The target was a transcriptional repressor.

Target sequence: MSRPHSSGSGRSTRSLPAGQPAAQPAVRDLSEGMAARGRRPTAQRLVVLEALRGAKRTVTAPELFDQLREDNPLIGRATVFRTLDSLVDAGLAQRFERPGHVYAYAACSSAHHHHLVCTVCNTTIEIDEAALGMLTRELESRHGFTVHHATLDFYGLCERCAQQESA

Starting minibinder sequence: SEDEYELAHLKQELVDFQEEKTNFEAYLAEKRAKGLPNSVEALTEQSDYEDFLDDFAELQVEYDALKAKIEAQ

Here is the predicted structure of the unmutated complex.
Amino acid sequence: MSRPHSSGSGRSTRSLPAGQPAAQPAVRDLSEGMAARGRRPTAQRLVVLEALRGAKRTVTAPELFDQLREDNPLIGRATVFRTLDSLVDAGLAQRFERPGHVYAYAACSSAHHHHLVCTVCNTTIEIDEAALGMLTRELESRHGFTVHHATLDFYGLCERCAQQESA
Amino acid sequence: SEDEYELAHLKQELVDFQEEKTNFEAYLAEKRAKGLPNSVEALTEQSDYEDFLDDFAELQVEYDALKAKIEAQ
């Protein structure tokens, strides 16, 4: 990613014109999330978000830093830690706690905050909100509640890790 | 306590930020000696540095506030 503002016309940039480059979904999401919190979408924050989105498992801040540092020599440990916290605050990532006060992170869209997490290999699978729709409707009906937002994570074993334990 | 655990964490983050700041400033000083100060690259790198300084200042405020809270107990 060469520049955070590399596409589109220069005129009304607050609107999101069609035809933006392939990296535009991350740039747009970061811009909207950071603007809502009075912050700028920086090139370093975009690099962190894109690396997190590319991961197929939860990652700790040190793991993500180690992944990024060779190609991004100016990004330090503190920047990675603080950016991950900012992404969680913006709804672009979710934080997971591992034993010993260790935090790991996975990317999420603002529309999806539900994951299956393997406790052995940390593989994550994002659950479509539609898959939980029946549960949500059941709870609303049973308790007379209106659900505006839900975050549900399920911890267990992926198929591979479950087979290893059975063996 | 939880506050003391958090203070130790913030202190380590400040140490890491200081190291990062030193590296960033050395990089920018080298680029200034060799580059065009008004190029898009130079302006982008300066903007990234300013954002970094803002993040560092925010962390310092968090640390100072928590330290003061603990000392008032």

All structures and binding outcomes described here came from computed predictions, not from measurements.

## Variant 1: E20S

The starting design served as the first template. Its E20, in helix 1, lay against target G76 and hydrogen-bonded to the backbone of G76 and T79 and to the T79 side chain. The change to serine was predicted to be deleterious. The variant could not be placed reliably on the target, but serine was probably too short to reach these partners and lacked the charge that suited them.

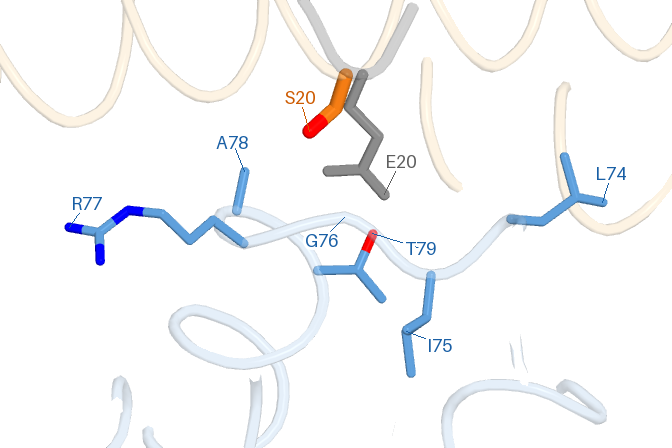
E20S is shown with the old side chain in gray, the new one in orange and target residues L74 to T79 in blue. Each close-up shows one of several predicted models, with close polar atoms joined by dashes; only those that persist from model to model count as bonds in the text.

## Variant 2: E62D

In binder helix 2, E62 formed a salt bridge with target R82. Shortening it to aspartate was predicted to be neutral, and the template kept E62. The binding geometry was uncertain, so it remained unclear whether the retained negative charge still reached the arginine.

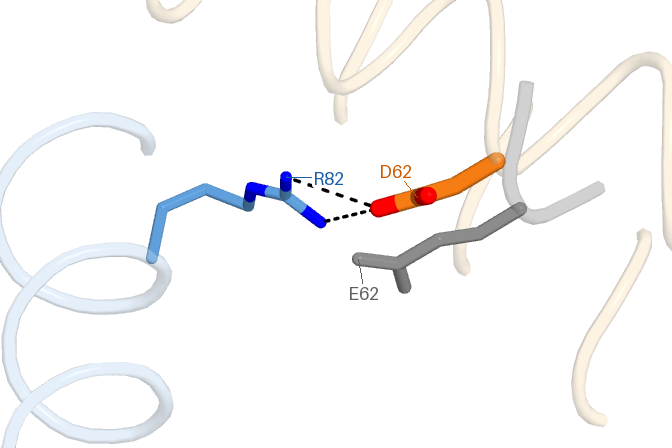
E62D is shown beside target R82.

## Variant 3: E20R

Arginine replaced binder E20, the hydrogen-bonding partner of target G76 and T79. This variant was expected to be a weaker binder than the template. No dependable arrangement emerged, but arginine donates hydrogen bonds where glutamate accepts them, which probably made it a poor match for backbone NH groups.

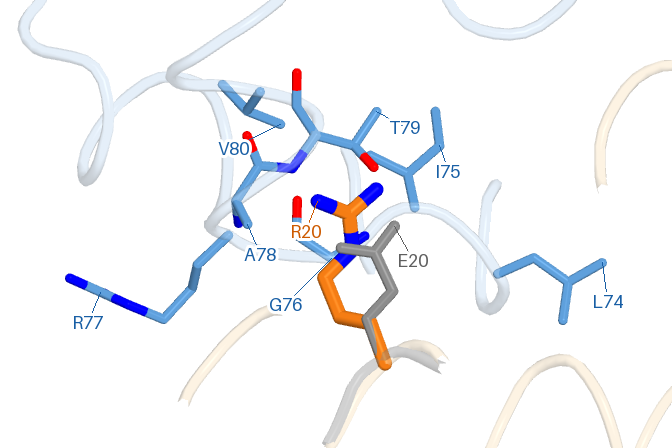
E20R is laid onto the template's pose, near target residues L74 to V80.

## Variant 4: D51A

D51, in binder helix 2, formed a salt bridge with target R40 and rested against T42. When it was changed to alanine, the modelled interface improved, and the variant became the template.

A51 only grazed target R40, T42 and R45. However, binder D48 now contacted target Q44 and hydrogen-bonded to the backbone of A43 and Q44, while binder L59 lost its contact with target R82. The smaller side chain may have let helix 2 settle into a position worth more than the original salt bridge.

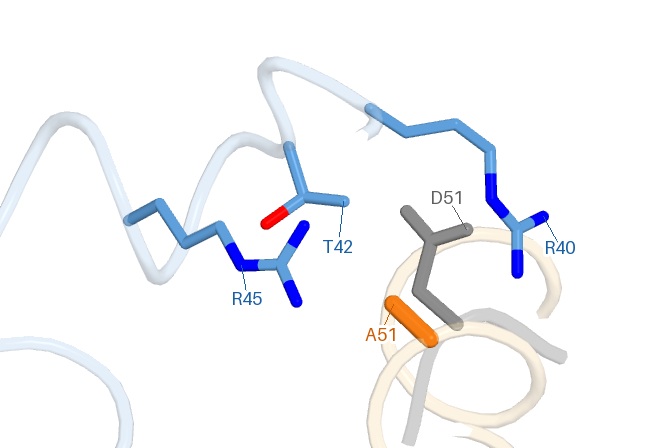
D51A is shown with target R40, T42 and R45.

## Variant 5: D48N

Binder D48, with its new backbone bonds to target A43 and Q44, was changed to the similarly sized asparagine. The change was predicted to be harmful. N48 made only marginal contact with target T42, A43 and Q44. Because A43 and Q44 began a helix, where free NH groups favor a negative partner, losing the carboxylate was the likely cause.

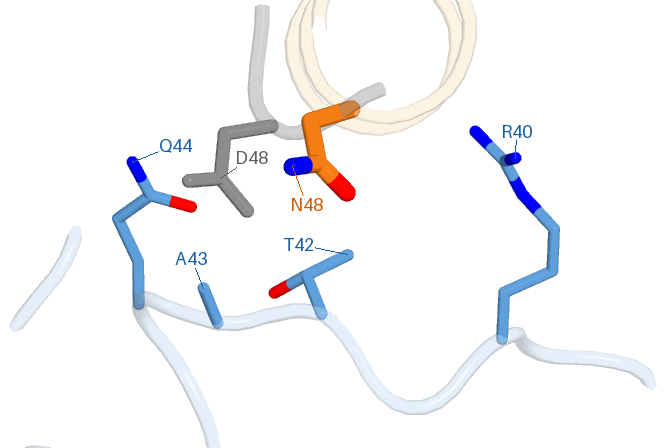
D48N is shown with target R40, T42, A43 and Q44.

## Variant 6: D55W

Tryptophan took the place of D55 in binder helix 2, which formed salt bridges with target R39 and R45. The modelled interface deteriorated. W55 lay against target R45, T79, R82 and T83, but the salt bridges were gone, as was the bond from binder D48 to the backbone of target Q44. Broader contact apparently did not compensate for the lost charge pairing.

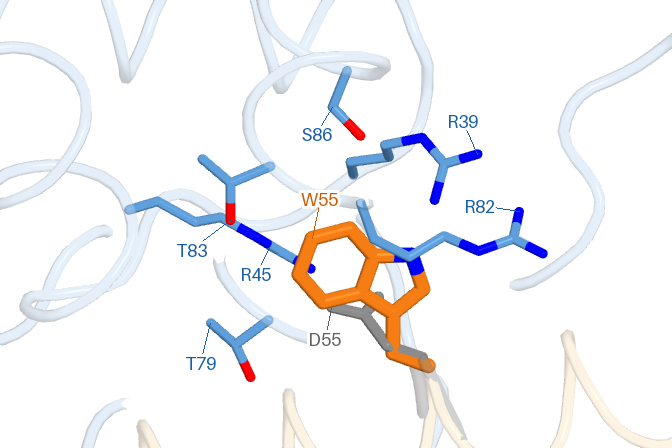
D55W is shown near target R39, R45, T79, R82 and T83, with the old binder laid onto the new pose.

## Variant 7: E20P

Binder E20, still bonded to target G76 and T79, was changed to proline. This was predicted to be strongly deleterious, and the complex had no well-defined geometry. Besides removing the carboxylate, proline probably distorted helix 1, since it cannot donate a helical backbone hydrogen bond.

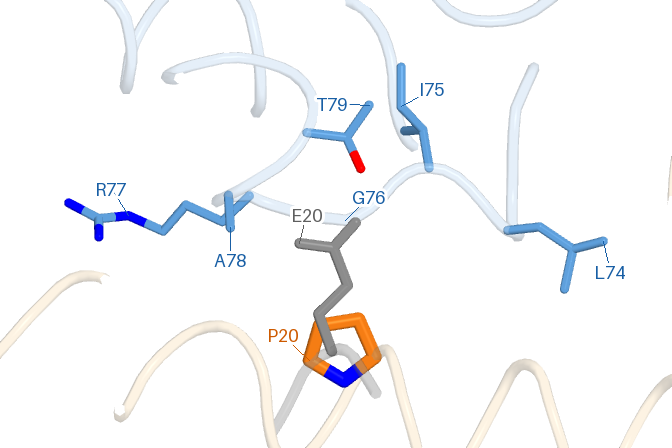
E20P is shown with target residues L74 to T79.

## Variant 8: A51K

Lysine was introduced at binder A51, which lightly touched target R40, T42 and R45. A much weaker binder was expected from this change. Its contacts could not be assigned with confidence, but a long, positive side chain plausibly crowded the site and repelled the nearby arginines.

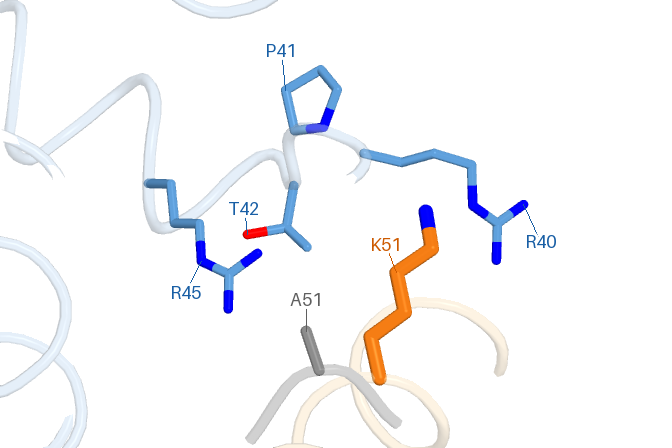
A51K is shown with target R40, P41, T42 and R45.

## Variant 9: E50V

E50, in binder helix 2, held target R40 through a salt bridge and a backbone hydrogen bond. The change to valine was predicted to be neutral and was not kept. V50 rested against R40, and the salt bridge from binder D54 to that arginine also disappeared. These charge pairs may have contributed little, or the new packing may have offset their loss.

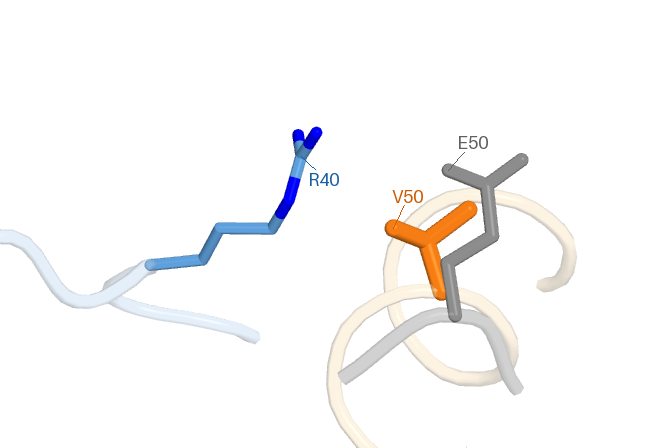
E50V is shown beside target R40.

## Variant 10: E13L

In binder helix 1, E13 lay against target F81 and formed a salt bridge with R82. Replacing it with leucine was predicted to be strongly beneficial, and E13L joined D51A in the template.

L13 nestled against target A78 and F81, and binder H9 also gained contact with F81. Binder E20 exchanged its backbone bond to target G76 for bonds to the backbone of R77 and A78. Leucine probably suited this nonpolar patch better than a carboxylate did, and may also have helped seat E20 at the start of the target helix.

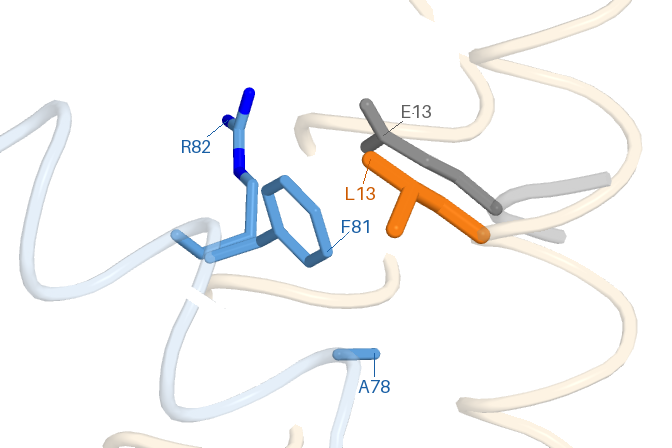
E13L is shown with target A78, F81 and R82.

## Variant 11: S47D

S47, in binder helix 2, only brushed target R40 and T42. Aspartate here was predicted to be harmless but offered no advantage, so the template kept serine. D47 formed a salt bridge with R40, whose benefit may have been cancelled by the cost of drawing charged groups away from water.

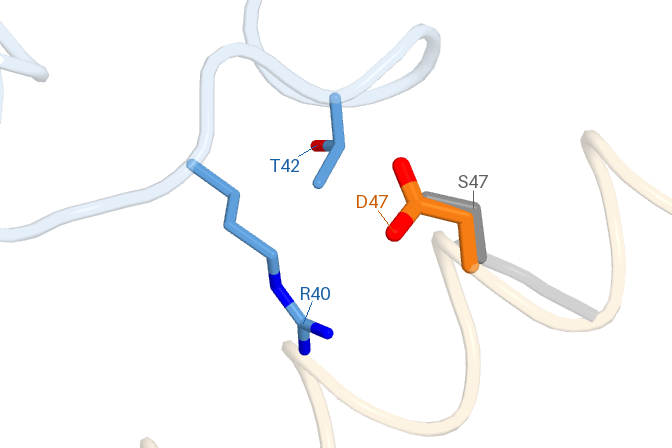
S47D is shown with target R40 and T42.

## Variant 12: D16P

Proline replaced D16, a residue of binder helix 1 in faint contact with target R77 and A78. The modelled interface deteriorated sharply. P16 still grazed A78, and binder D55 gained a contact with target R82, so the contacts did not explain the result. A likelier cause was disruption of the helix carrying binder L13, F17 and E20.

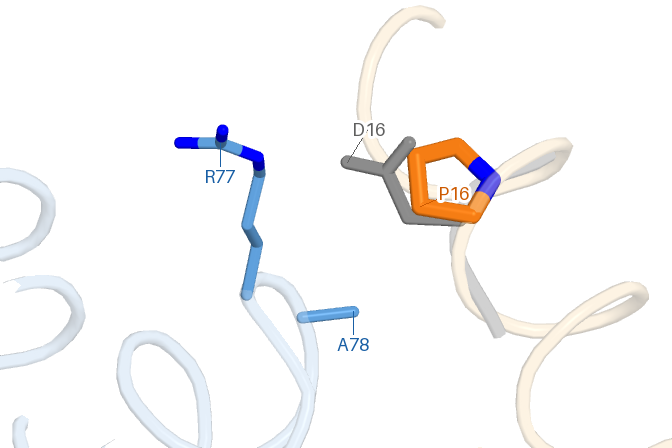
D16P is shown with target R77 and A78.

## Variant 13: Y27L

Y27, in binder helix 1, leaned against L74 in a target loop. With leucine in its place, the design was expected to be a weaker binder. L27 still contacted L74, but may have covered it less effectively than a broad aromatic ring.

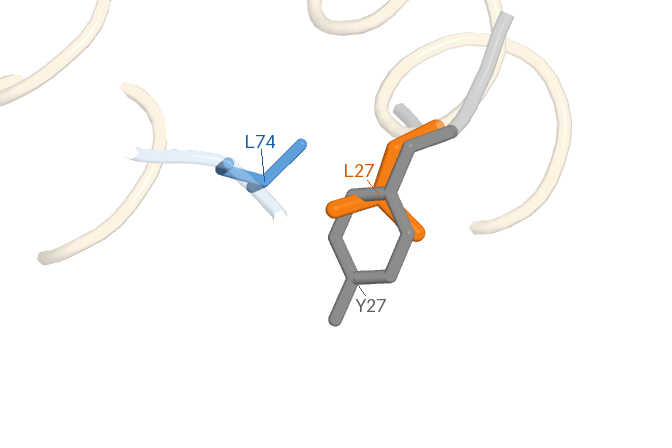
Y27L is shown beside target L74.

## Variant 14: E20A

Binder E20 now contacted target G76 and A78 and hydrogen-bonded to the backbone of R77, A78 and T79 and to the T79 side chain. Trimming it to alanine was predicted to be very harmful, and no reliable placement was found. Together with the serine, arginine and proline variants, this suggested that the interface depended on a carboxylate capping the target helix.

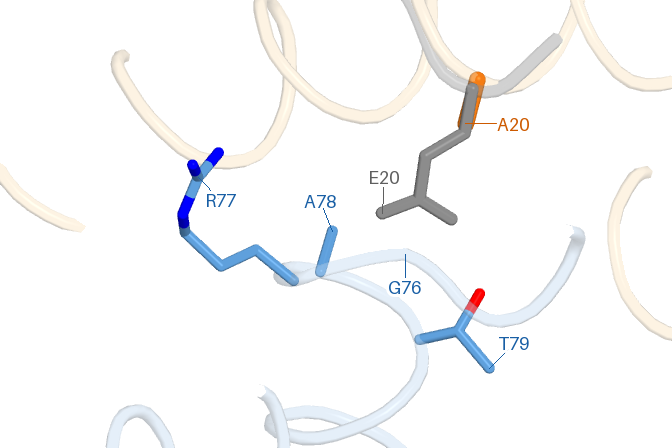
E20A is laid onto the template's pose, near target G76, R77, A78 and T79.

## Variant 15: Y27F

Changing binder Y27 to phenylalanine removed the hydroxyl from the ring that touched target L74. The effect was predicted to be neutral, and Y27 stayed in the template. F27 preserved the contact. Comparison with Y27L suggested that the ring mattered and the hydroxyl was dispensable.

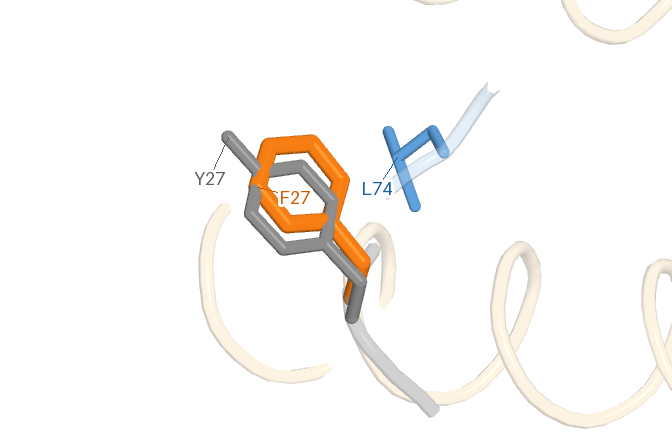
Y27F is shown beside target L74.

## Variant 16: L59T

L59, in binder helix 2, was again in contact with target R82 in this template. The change to threonine was predicted to be helpful and was kept. T59 hydrogen-bonded to R82, and binder D55 also came to rest against that arginine. A smaller, polar side chain probably gave the guanidinium group both room and a partner.

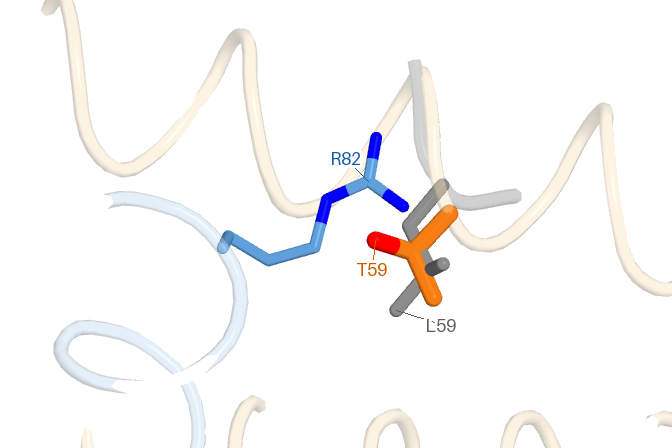
L59T is shown beside target R82.

## The final design

The best design overall was E13L/D51A/L59T, which was expected to be a much stronger binder than the starting design and had a confidently predicted interface.

Final sequence: SEDEYELAHLKQLLVDFQEEKTNFEAYLAEKRAKGLPNSVEALTEQSDYEAFLDDFAETQVEYDALKAKIEAQ

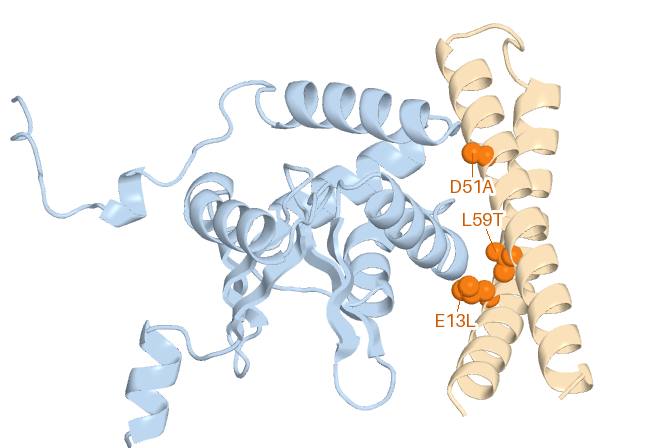
The final complex is shown with the target in pale blue, the binder in pale orange and the side chains that differ from the start as orange spheres.

## What the predictions favored

The predictions favored binder carboxylates at the starts of target helices: glutamate at position 20 facing target R77 to T79, and aspartate at 48 facing target A43 and Q44. Along binder helix 1, they favored nonpolar side chains over nonpolar target surface, with leucine at 13 against A78 and F81 and an aromatic ring at 27 against L74. Binder F17 and F24 extended this surface, although neither was varied.

Along binder helix 2, the preferred residues were aspartate at 55 for target R39 and R45, a small alanine at 51, and threonine at 59 for target R82, which binder E58 and E62 also engaged. Salt bridges were not equally valuable, since those to target R40 could be added or removed without a predicted penalty. The changes to avoid were removal of the carboxylates at binder positions 20 and 48, lysine at 51, a bulky aromatic at 55, loss of the ring at 27, and proline within the binding stretch of helix 1.